The target is HisH, a subunit of bacterial imidazole glycerol phosphate synthase: MIGIIDYRVGNAPSVLNALCSLNIDSCLVSSPGQVEKCTGIILPGVGSAQATMDSLAEIGLIRVLEDKVLNKGLPFLGICIGLQVLFEYSEEGDAKCLGWFPGIVKRFPDQLVRVPQIGWNEARFLDKHPVLADLGKGEFFYFVNSFYVVPEKEDIMLAKTWYGVEFCSMIAYKNIIAAQFHLKKSGARGLKLLKNFAMWAGIKSNGKAGG

The starting binder is a nanobody (VHH): EVQLVESGGGLVQPGGSLRLSCAASGFTFSRYSMSWVRQAPGKGLEWIGRIFNQGFALYNPSLKSLVTISRDNSKNTLYLQMNSLRAEDTATYYCARNRQIRFLGGGDGIDALDYWGQGTTVTVSS

Computed backbone of the complex, before any changes:
């Protein structure tokens, strides 16, 4: 069962609806005890870095996510803000984030591009990964973001995108995947990535028997 | 082998300014955060600040108005600019490299530093 972290300012219902449309067992998670039943976790969201960190702390999830994801290898997918909070520091509100990976989150240069980036843009994949199964060497996804991650170590980068600067649009490291772009709003390719994550996490899709 | 060599220390009058340099070798400088730390005579270590590989800097709040950290990745060099120096700024100043922590927070402060220079001494005296 995939757990979708539900914290006041996230878009968890949208991710839940996408998983339901794929016949994938999923539930909303808002407490530490609910994580125990999950074989994969999704951290969605569209809010600020600080609001996300405050909400995770308030519902007691920071420590349990560190234990289950970092120490025990629970498959993890971060979406939008769920990518950004994995780093150490965000310029958005001068927020200290989870710090799972070294690096920072920066605002796009307002003098070079319209901020936020809104619309379709290409993510060019830098390596193979099970979550990218049946996708090309690059695909177009829907972006809505004013900030982008700058990993200190480039070896976790799975995709790059150009928007006035070349920036990291996906990361992968062991059991952890995260993407800046929206999955449901990205149509069939976004839903394919979401389904690939569920398969990689070992969650069977309803109706796959006999396939 | 990782080497960090500070320079630019010396005697300076109160109210003066000084720029310290740190030459780095033996690793890919542009991939690491770097820090400055100081130790006044008879005192403990005091973290001054950290600069990320892309040039964004965080500072000890008590020193933020007095110092500026910068780096030149093309020259593998870290800098500390100090202004309006006071007698209490007398210390040995160390350049240090931040450990790349993969999974847990805490890139802050002295516990996050894996290699240190030998230090350069700054004396503020009239």
């Amino acid at each position: 069962m995939i757990g979708i972290i539900d914290y006041r300012v996230g878009n968890a219902p949208s991710v839940l609806n996408a998983l339901c449309s794929l016949n994938i067992d999923s539930c909303l998670v808002s407490s530490p005890g609910q994580v125990e039943k999950c074989t994969g976790i999704i951290l969605p969201g569209v809010g600020s870095a600080q609001a996300t960190m405050d909400s995770l702390a308030e519902i007691g999830l920071i420590r349990v996510l560190e234990d289950k994801v970092l120490n025990k290898g629970l498959p993890f997918l971060g979406i939008c803000i769920g990518l950004q909070v994995l780093f150490e520091y965000s310029e958005e509100g001068d927020a200290k984030c989870l710090g799972w990976f070294p690096g920072i989150v920066k605002r796009f240069p307002d003098q070079l591009v319209r901020v936020p980036q809104i619309g379709w843009n290409e993510a060019r994949f830098l390596d193979k990964h099970p979550v990218l199964a049946d996708l090309g060497k690059g695909e177009f996804f829907y972006f809505v973001n004013s900030f982008y991650v700058v990993p200190e170590k480039e070896d976790i980068m799975l995709a790059k995108t150009w928007y006035g600067v070349e920036f990291c649009s996906m990361i992968a490291y062991k059991n952890i995947i995260a993407a800046q772009f929206h999955l449901k709003k990205s149509g069939a390719r976004g839903l394919k990535l979401l389904k690939n994550f569920a398969m990689w996490a070992g969650i069977k899709s309803n109706g796959k028997a006999g396939g | 082998e990782v080497q960090l060599v500070e320079s630019g220390g010396g005697l300076v009058q109160p109210g003066g300014s000084l720029r310290l340099s740190c030459a780095a070798s033996g690793f890919t400088f542009s991939r690491y955060s770097m820090s400055w730390v100081r130790q006044a005579p008879g005192k403990g270590l005091e973290w001054i600040g950290r600069i990320f590989n892309q040039g964004f800097a965080l500072y000890n709040p008590s020193l933020k108005s007095l110092v500026t950290i910068s780096r030149d990745n093309s020259k593998n060099t870290l800098y500390l600019q100090m202004n309006s120096l006071r007698a209490e700024d007398t210390a040995t100043y160390y350049c240090a490299r931040n450990r790349q922590i993969r999974f847990l927070g805490g890139g802050d402060g002295i516990d996050a530093l894996d290699y240190w220079g030998q230090g350069t001494t700054v004396t503020v005296s009239s």

The site combines hydrophobic target residues (Leu70, Tyr89, Trp100, Phe101, Pro102, Ile104, Tyr173, Ile176) with charged ones (Glu88, Glu152, Lys153, Glu154, Lys174). Numbering runs sequentially along each chain, not by an antibody scheme. All structures here are models, and every effect on binding is predicted by scoring them rather than measured.

## Candidate 1: positions 105 and 107

Gly105Pro and Gly107Gln replace two flexible CDR3 glycines. The starting design, our current lead, cannot be placed reliably on the target, so their contacts are unknown. The predicted effect is neutral, and the swaps are dropped. The placement remains too uncertain to interpret.

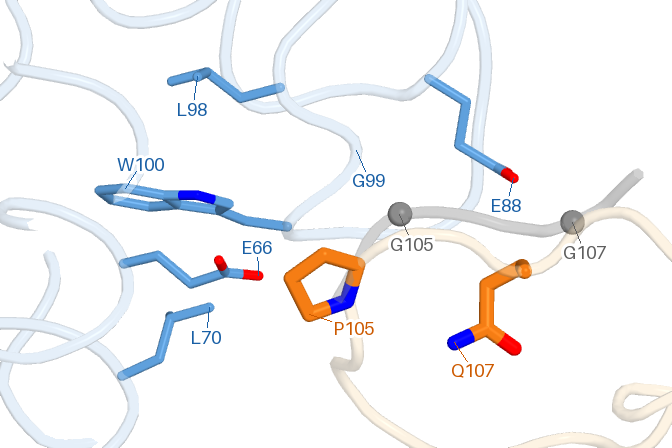
Gly105Pro and Gly107Gln, with old side chains in gray, new ones in orange, and target residues including Glu66, Leu70 and Trp100 in blue. Each close-up shows one of several predicted models, with close polar atoms joined by dashes; the discussion ignores those that don't recur across predictions.

## Candidate 2: positions 50 and 103

Arg50Phe removes a charge from CDR2 and Phe103Ser removes a ring from CDR3, again with no known contacts. This candidate is inferior by the score. Neither design docks convincingly, so the structures offer no explanation.

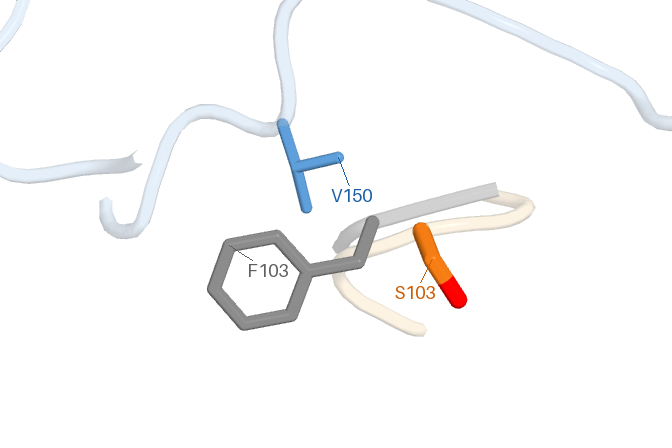
Phe103Ser with target Val150, the old binder overlaid on the new pose.

## Candidate 3: positions 52 and 102

Phe52Trp enlarges a CDR2 aromatic, while Arg102Met removes a CDR3 charge. Neither old residue has assignable contacts. The predicted effect is strongly positive, and this becomes the current lead.

The binder now has a defined pose. Its Trp52 hydrogen-bonds to target Glu88 and lies against Glu88, Tyr89, Gly103 and Ile104. Its Met102 nestles among target Phe101, Pro102, Lys153 and Tyr173. That largely nonpolar patch probably suits methionine better than arginine, though this comparison cannot divide the credit between the swaps.

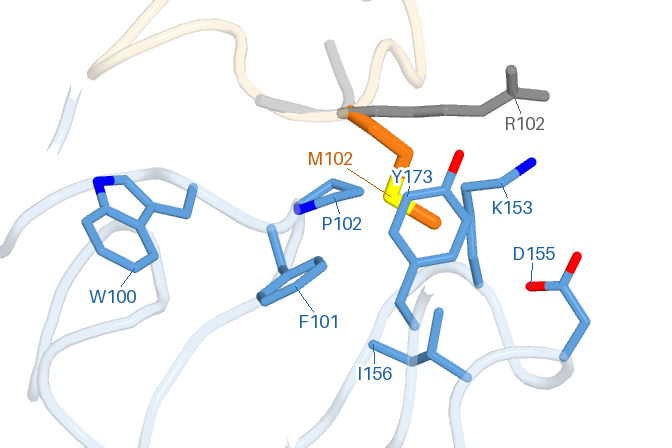
Arg102Met among target residues including Phe101, Pro102, Lys153 and Tyr173.

## Candidate 4: position 102

Met102Lys changes only the residue touching target Phe101, Pro102, Lys153 and Tyr173. It is expected to reduce affinity sharply, and the reliable pose disappears. Lysine is similarly long and flexible, so the likely problem is burying a positive charge beside target Lys153.

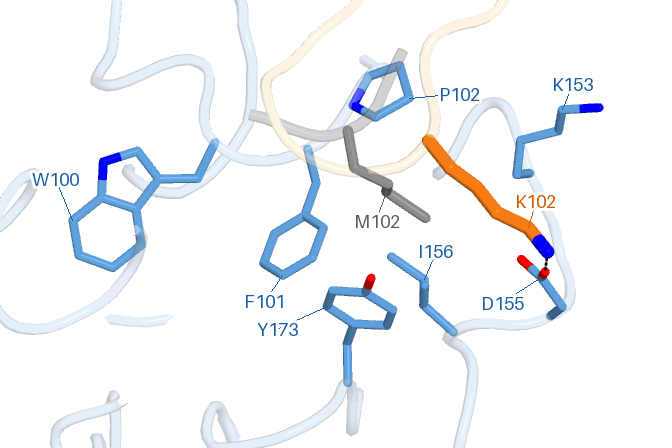
Met102Lys with target Phe101, Pro102, Lys153, Tyr173 and their neighbors.

## Candidate 5: positions 102 and 105

Met102Arg returns arginine to that same patch, and Gly105Lys replaces a glycine whose backbone hydrogen-bonds to that of target Gly99. The pair is far inferior by the score, with no trustworthy placement. Charge at 102 could explain this, as in candidate 4, but Lys105's part is not separated here.

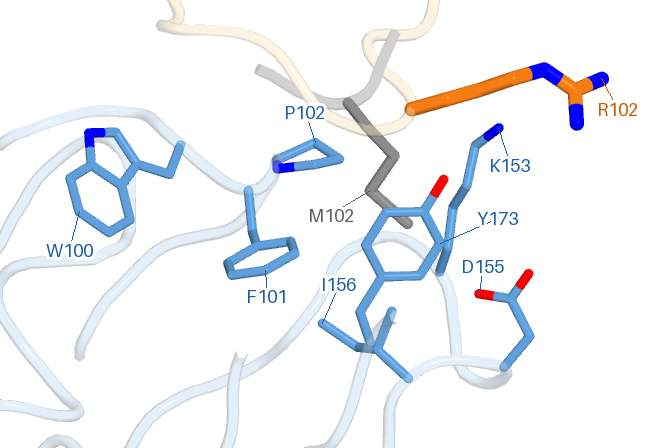
Met102Arg with the target patch around Phe101, Lys153 and Tyr173.

## Candidate 6: positions 103 and 105

Here Gly105Lys accompanies Phe103Gly. Binder Phe103 rests against target Leu70, Phe101, Tyr173 and Ile176 and makes a backbone-to-backbone hydrogen bond with Trp100, while binder Gly105 bonds to target Gly99. By the score little changes, so the current lead stays.

Gly103 loses the ring's packing but keeps the backbone bond, and Lys105 only grazes target Glu66, Leu98 and Gly99. Either the ring is dispensable or the swaps offset each other.

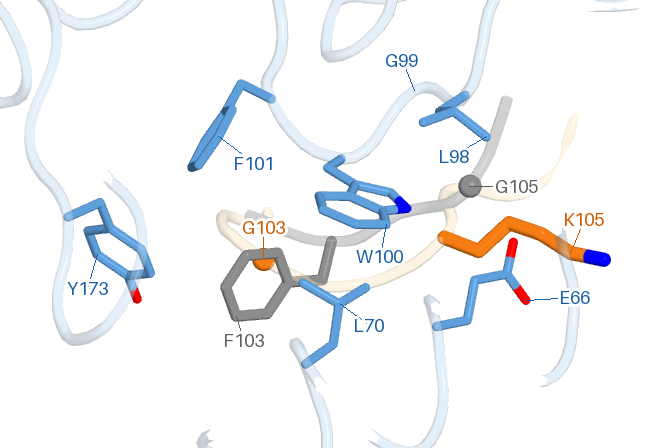
Phe103Gly and Gly105Lys with target residues including Leu70, Gly99, Trp100 and Tyr173.

## Candidate 7: position 105

Gly105Lys now comes alone, replacing the glycine bonded to target Gly99. It is expected to enhance affinity and joins the current lead.

Lys105 loses that bond and merely brushes target Asn71, so the benefit seems indirect. Binder Arg31 gains a salt bridge to target Glu154, and binder Leu104 gains packing against target Glu66 and Leu70. Meanwhile, binder Gln100 loses its hydrogen bond to target Glu152, and binder Asp108 loses its bond and packing with target Tyr89. Candidate 6 differs only in having Gly103, which suggests the Phe103 ring does contribute.

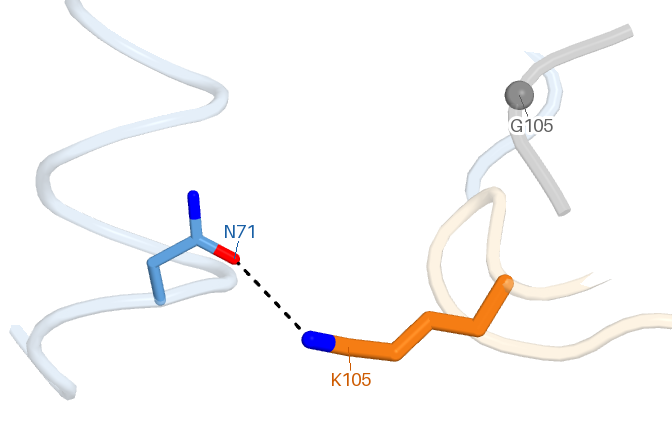
Gly105Lys with target Asn71, the old binder superimposed on the new pose.

## Candidate 8: positions 52 and 102

Trp52Gln removes the indole lying against target Glu88, Tyr89, Gly103 and Ile104, and Met102Trp introduces one at the patch around target Phe101 and Tyr173. The predicted effect is strongly negative, and the binder no longer docks reliably. Lost packing at 52, crowding at 102, or both could be responsible.

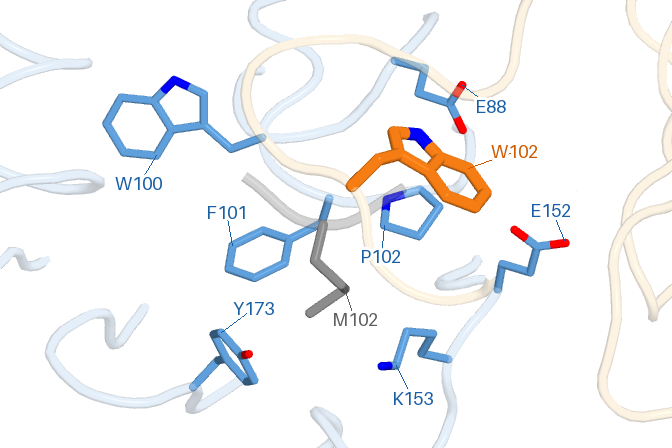
Met102Trp with target residues including Phe101, Pro102, Lys153 and Tyr173.

## Candidate 9: positions 53 and 104

Asn53Glu alters a CDR2 residue that lightly touches target Glu152. Leu104Ile reshapes a CDR3 side chain resting on target Glu66, Leu70, Gly99 and Trp100. Together they are expected to reduce affinity greatly, and no dependable pose remains. The new glutamate may repel target Glu152, or isoleucine's branch near the backbone may fit poorly.

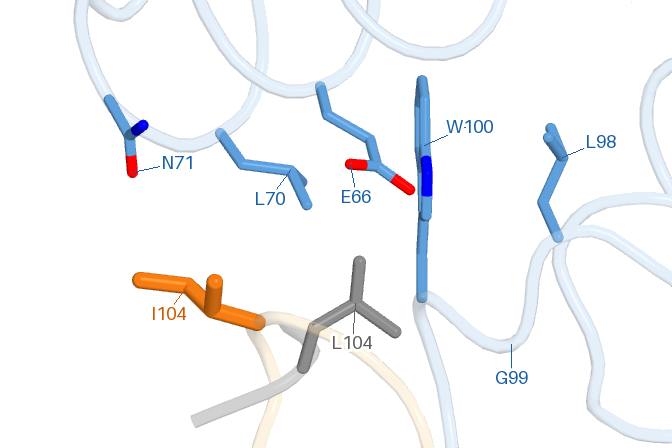
Leu104Ile with target Glu66, Leu70, Gly99, Trp100 and nearby residues.

## Candidate 10: position 31

Arg31Lys changes the CDR1 residue that packs against target Glu154 and forms a salt bridge with it. Predicted affinity is about the same, and Arg31 is retained. Lysine preserves the salt bridge, so either positive side chain appears adequate.

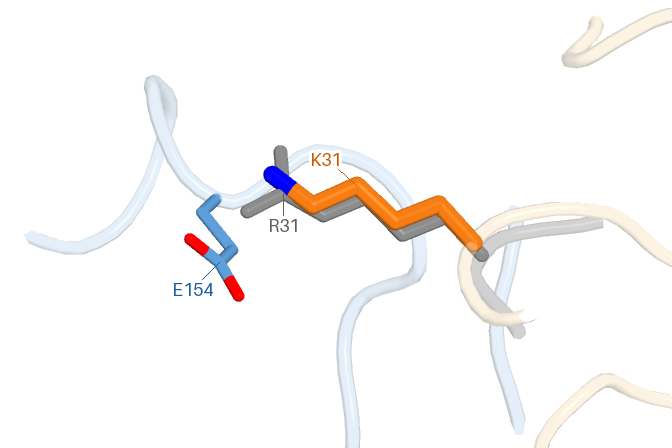
Arg31Lys beside target Glu154.

## Candidate 11: position 103

Phe103Ile puts a branched aliphatic residue where phenylalanine touches target Leu70, Phe101, Tyr173 and Ile176 and bonds to the Trp100 backbone. By the score, the result is far inferior.

Ile103 keeps only the Leu70 contact and loses the backbone bond. Binder Met102 also loses target Pro102, and binder Leu104 loses target Glu66 and Gly99. Since glycine kept the bond and was better tolerated, losing the ring is an insufficient explanation. More likely, isoleucine's beta branch disturbs how the loop sits.

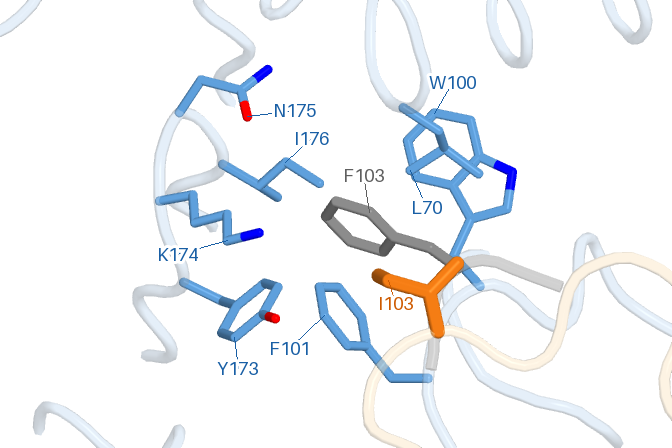
Phe103Ile with target residues including Leu70, Trp100, Phe101, Tyr173 and Ile176.

## Candidate 12: positions 33 and 104

Ser33Arg replaces a CDR1 serine that holds target Glu152 through backbone and side-chain hydrogen bonds. Leu104His puts a polar ring where leucine meets target Glu66, Leu70, Gly99 and Trp100. The predicted effect is strongly negative, with no credible pose. Despite its complementary charge, arginine may be too large, and histidine may replace leucine's packing poorly.

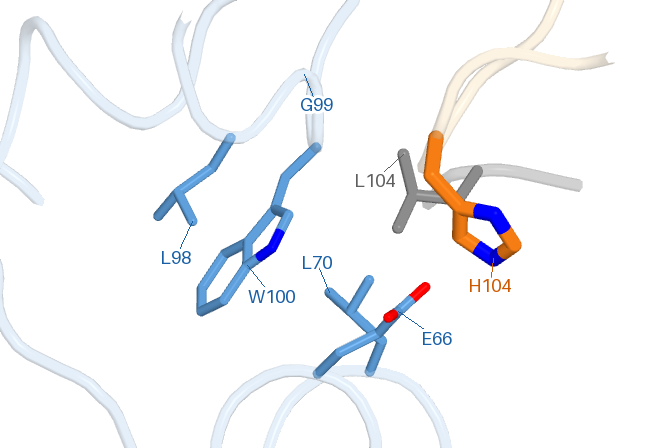
Leu104His with target Glu66, Leu70, Leu98, Gly99 and Trp100.

## Candidate 13: positions 103 and 104

Phe103Arg and Leu104Arg put charges on both CDR3 residues that cover target Leu70. Affinity is expected to drop steeply.

Binder Arg103 lies against target Gly99, having lost the ring's contacts and the backbone bond to target Trp100. Binder Arg104 hydrogen-bonds to the target's Leu70 backbone but sits near its positively charged Lys174. Binder Met102 trades target Pro102 and Lys153 for Trp100. The loop appears displaced, plausibly through lost nonpolar packing and charge repulsion.

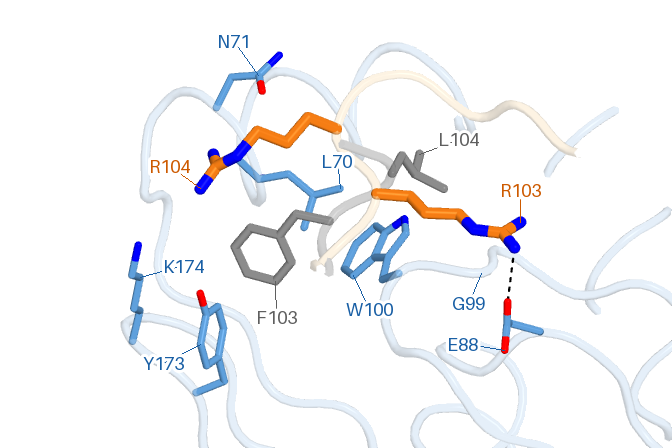
Phe103Arg and Leu104Arg with target residues including Leu70, Gly99, Trp100 and Lys174.

## Candidate 14: positions 33 and 101

Ser33Asp replaces the serine bonded to target Glu152, and Ile101Thr changes a CDR3 residue that skims target Trp100, Phe101 and Pro102. This candidate is far inferior by the score and cannot be placed with confidence. Repulsion between binder Asp33 and target Glu152 is a reasonable guess, although the threonine may contribute.

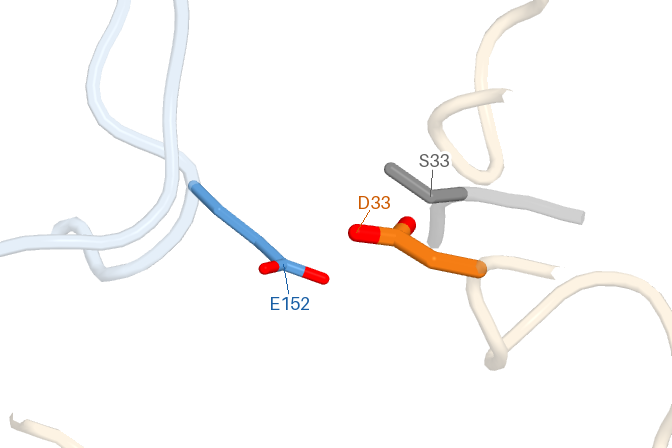
Ser33Asp beside target Glu152.

## Candidate 15: positions 33 and 102

Ser33His and Met102Tyr introduce rings where serine bonds to target Glu152 and methionine meets target Phe101, Pro102, Lys153 and Tyr173. A large negative effect is predicted, and the pose becomes uncertain. Both positions may have limited room, but neither swap is tested alone.

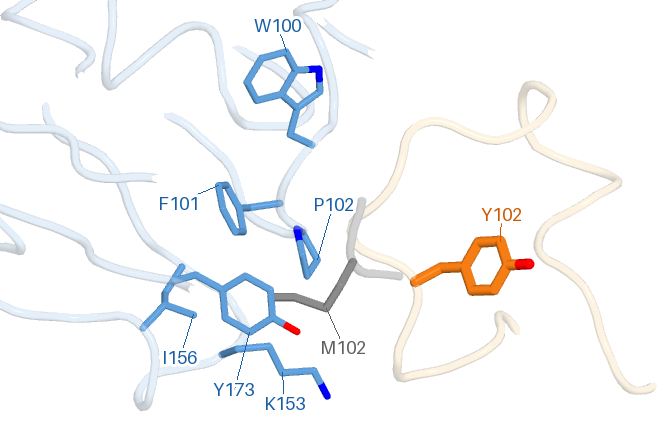
Met102Tyr with target residues including Phe101, Pro102, Lys153 and Tyr173.

## Candidate 16: positions 56 and 101

Phe56Tyr adds a hydroxyl to a CDR2 ring lying on target Tyr89, Glu91 and Ile104. Ile101Arg adds charge at a position in slight contact with target Trp100, Phe101 and Pro102. The pair is superior by the score, and both swaps enter the current lead.

Tyr56 keeps the packing and adds a hydrogen bond to target Asp94, while Arg101 only brushes target Gly99 through Pro102. The new bond is a plausible source of the gain, but the swaps are not separated.

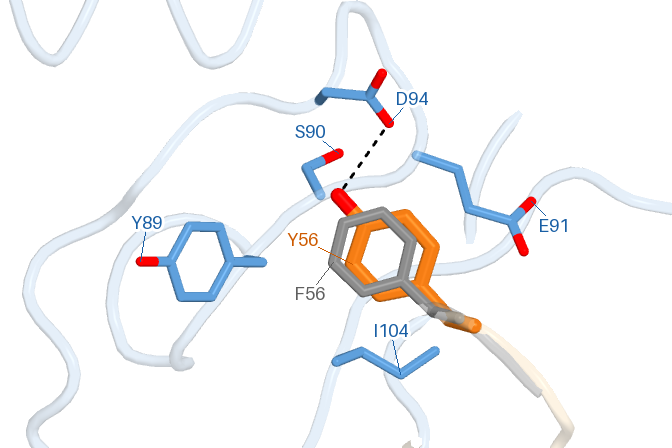
Phe56Tyr with target Tyr89, Ser90, Glu91, Asp94 and Ile104.

## The resulting design

Candidate 16 is the best overall and far superior to the start by the score, with a confidently modelled interface. It carries Phe52Trp, Phe56Tyr, Ile101Arg, Arg102Met and Gly105Lys.

Its sequence is: EVQLVESGGGLVQPGGSLRLSCAASGFTFSRYSMSWVRQAPGKGLEWIGRIWNQGYALYNPSLKSLVTISRDNSKNTLYLQMNSLRAEDTATYYCARNRQRMFLKGGDGIDALDYWGQGTTVTVSS

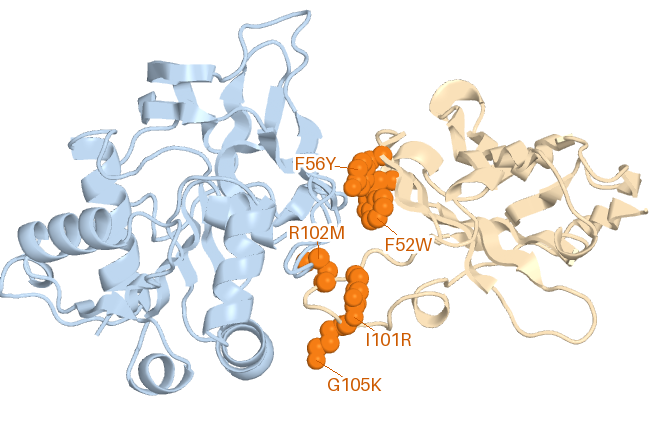
The final complex, with the target in pale blue, the binder in pale orange, and side chains that differ from the start as orange spheres.

The predictions favor a hydrophobic CDR3 stretch. It has flexible, uncharged Met102 against target Phe101, Pro102 and Tyr173, followed by binder Phe103 and Leu104 over target Leu70, with the backbone bond from 103 to target Trp100 intact. Lysine is favored at binder position 105, apparently indirectly.

In CDR2, the favored design uses aromatics that both pack and hydrogen-bond, with Trp52 and Tyr56 reaching target Glu88 and Asp94 respectively. Binder Arg50, Ser33 and Arg31 pair with target Glu88, Glu152 and Glu154 in that order, and lysine serves about as well at 31.

The clearest things to avoid are positive charge at binder position 102 and isoleucine at 103. The predictions also disfavor rings at 102, bulky or acidic residues at 33, and isoleucine, histidine or arginine at 104, though that evidence comes only from paired swaps.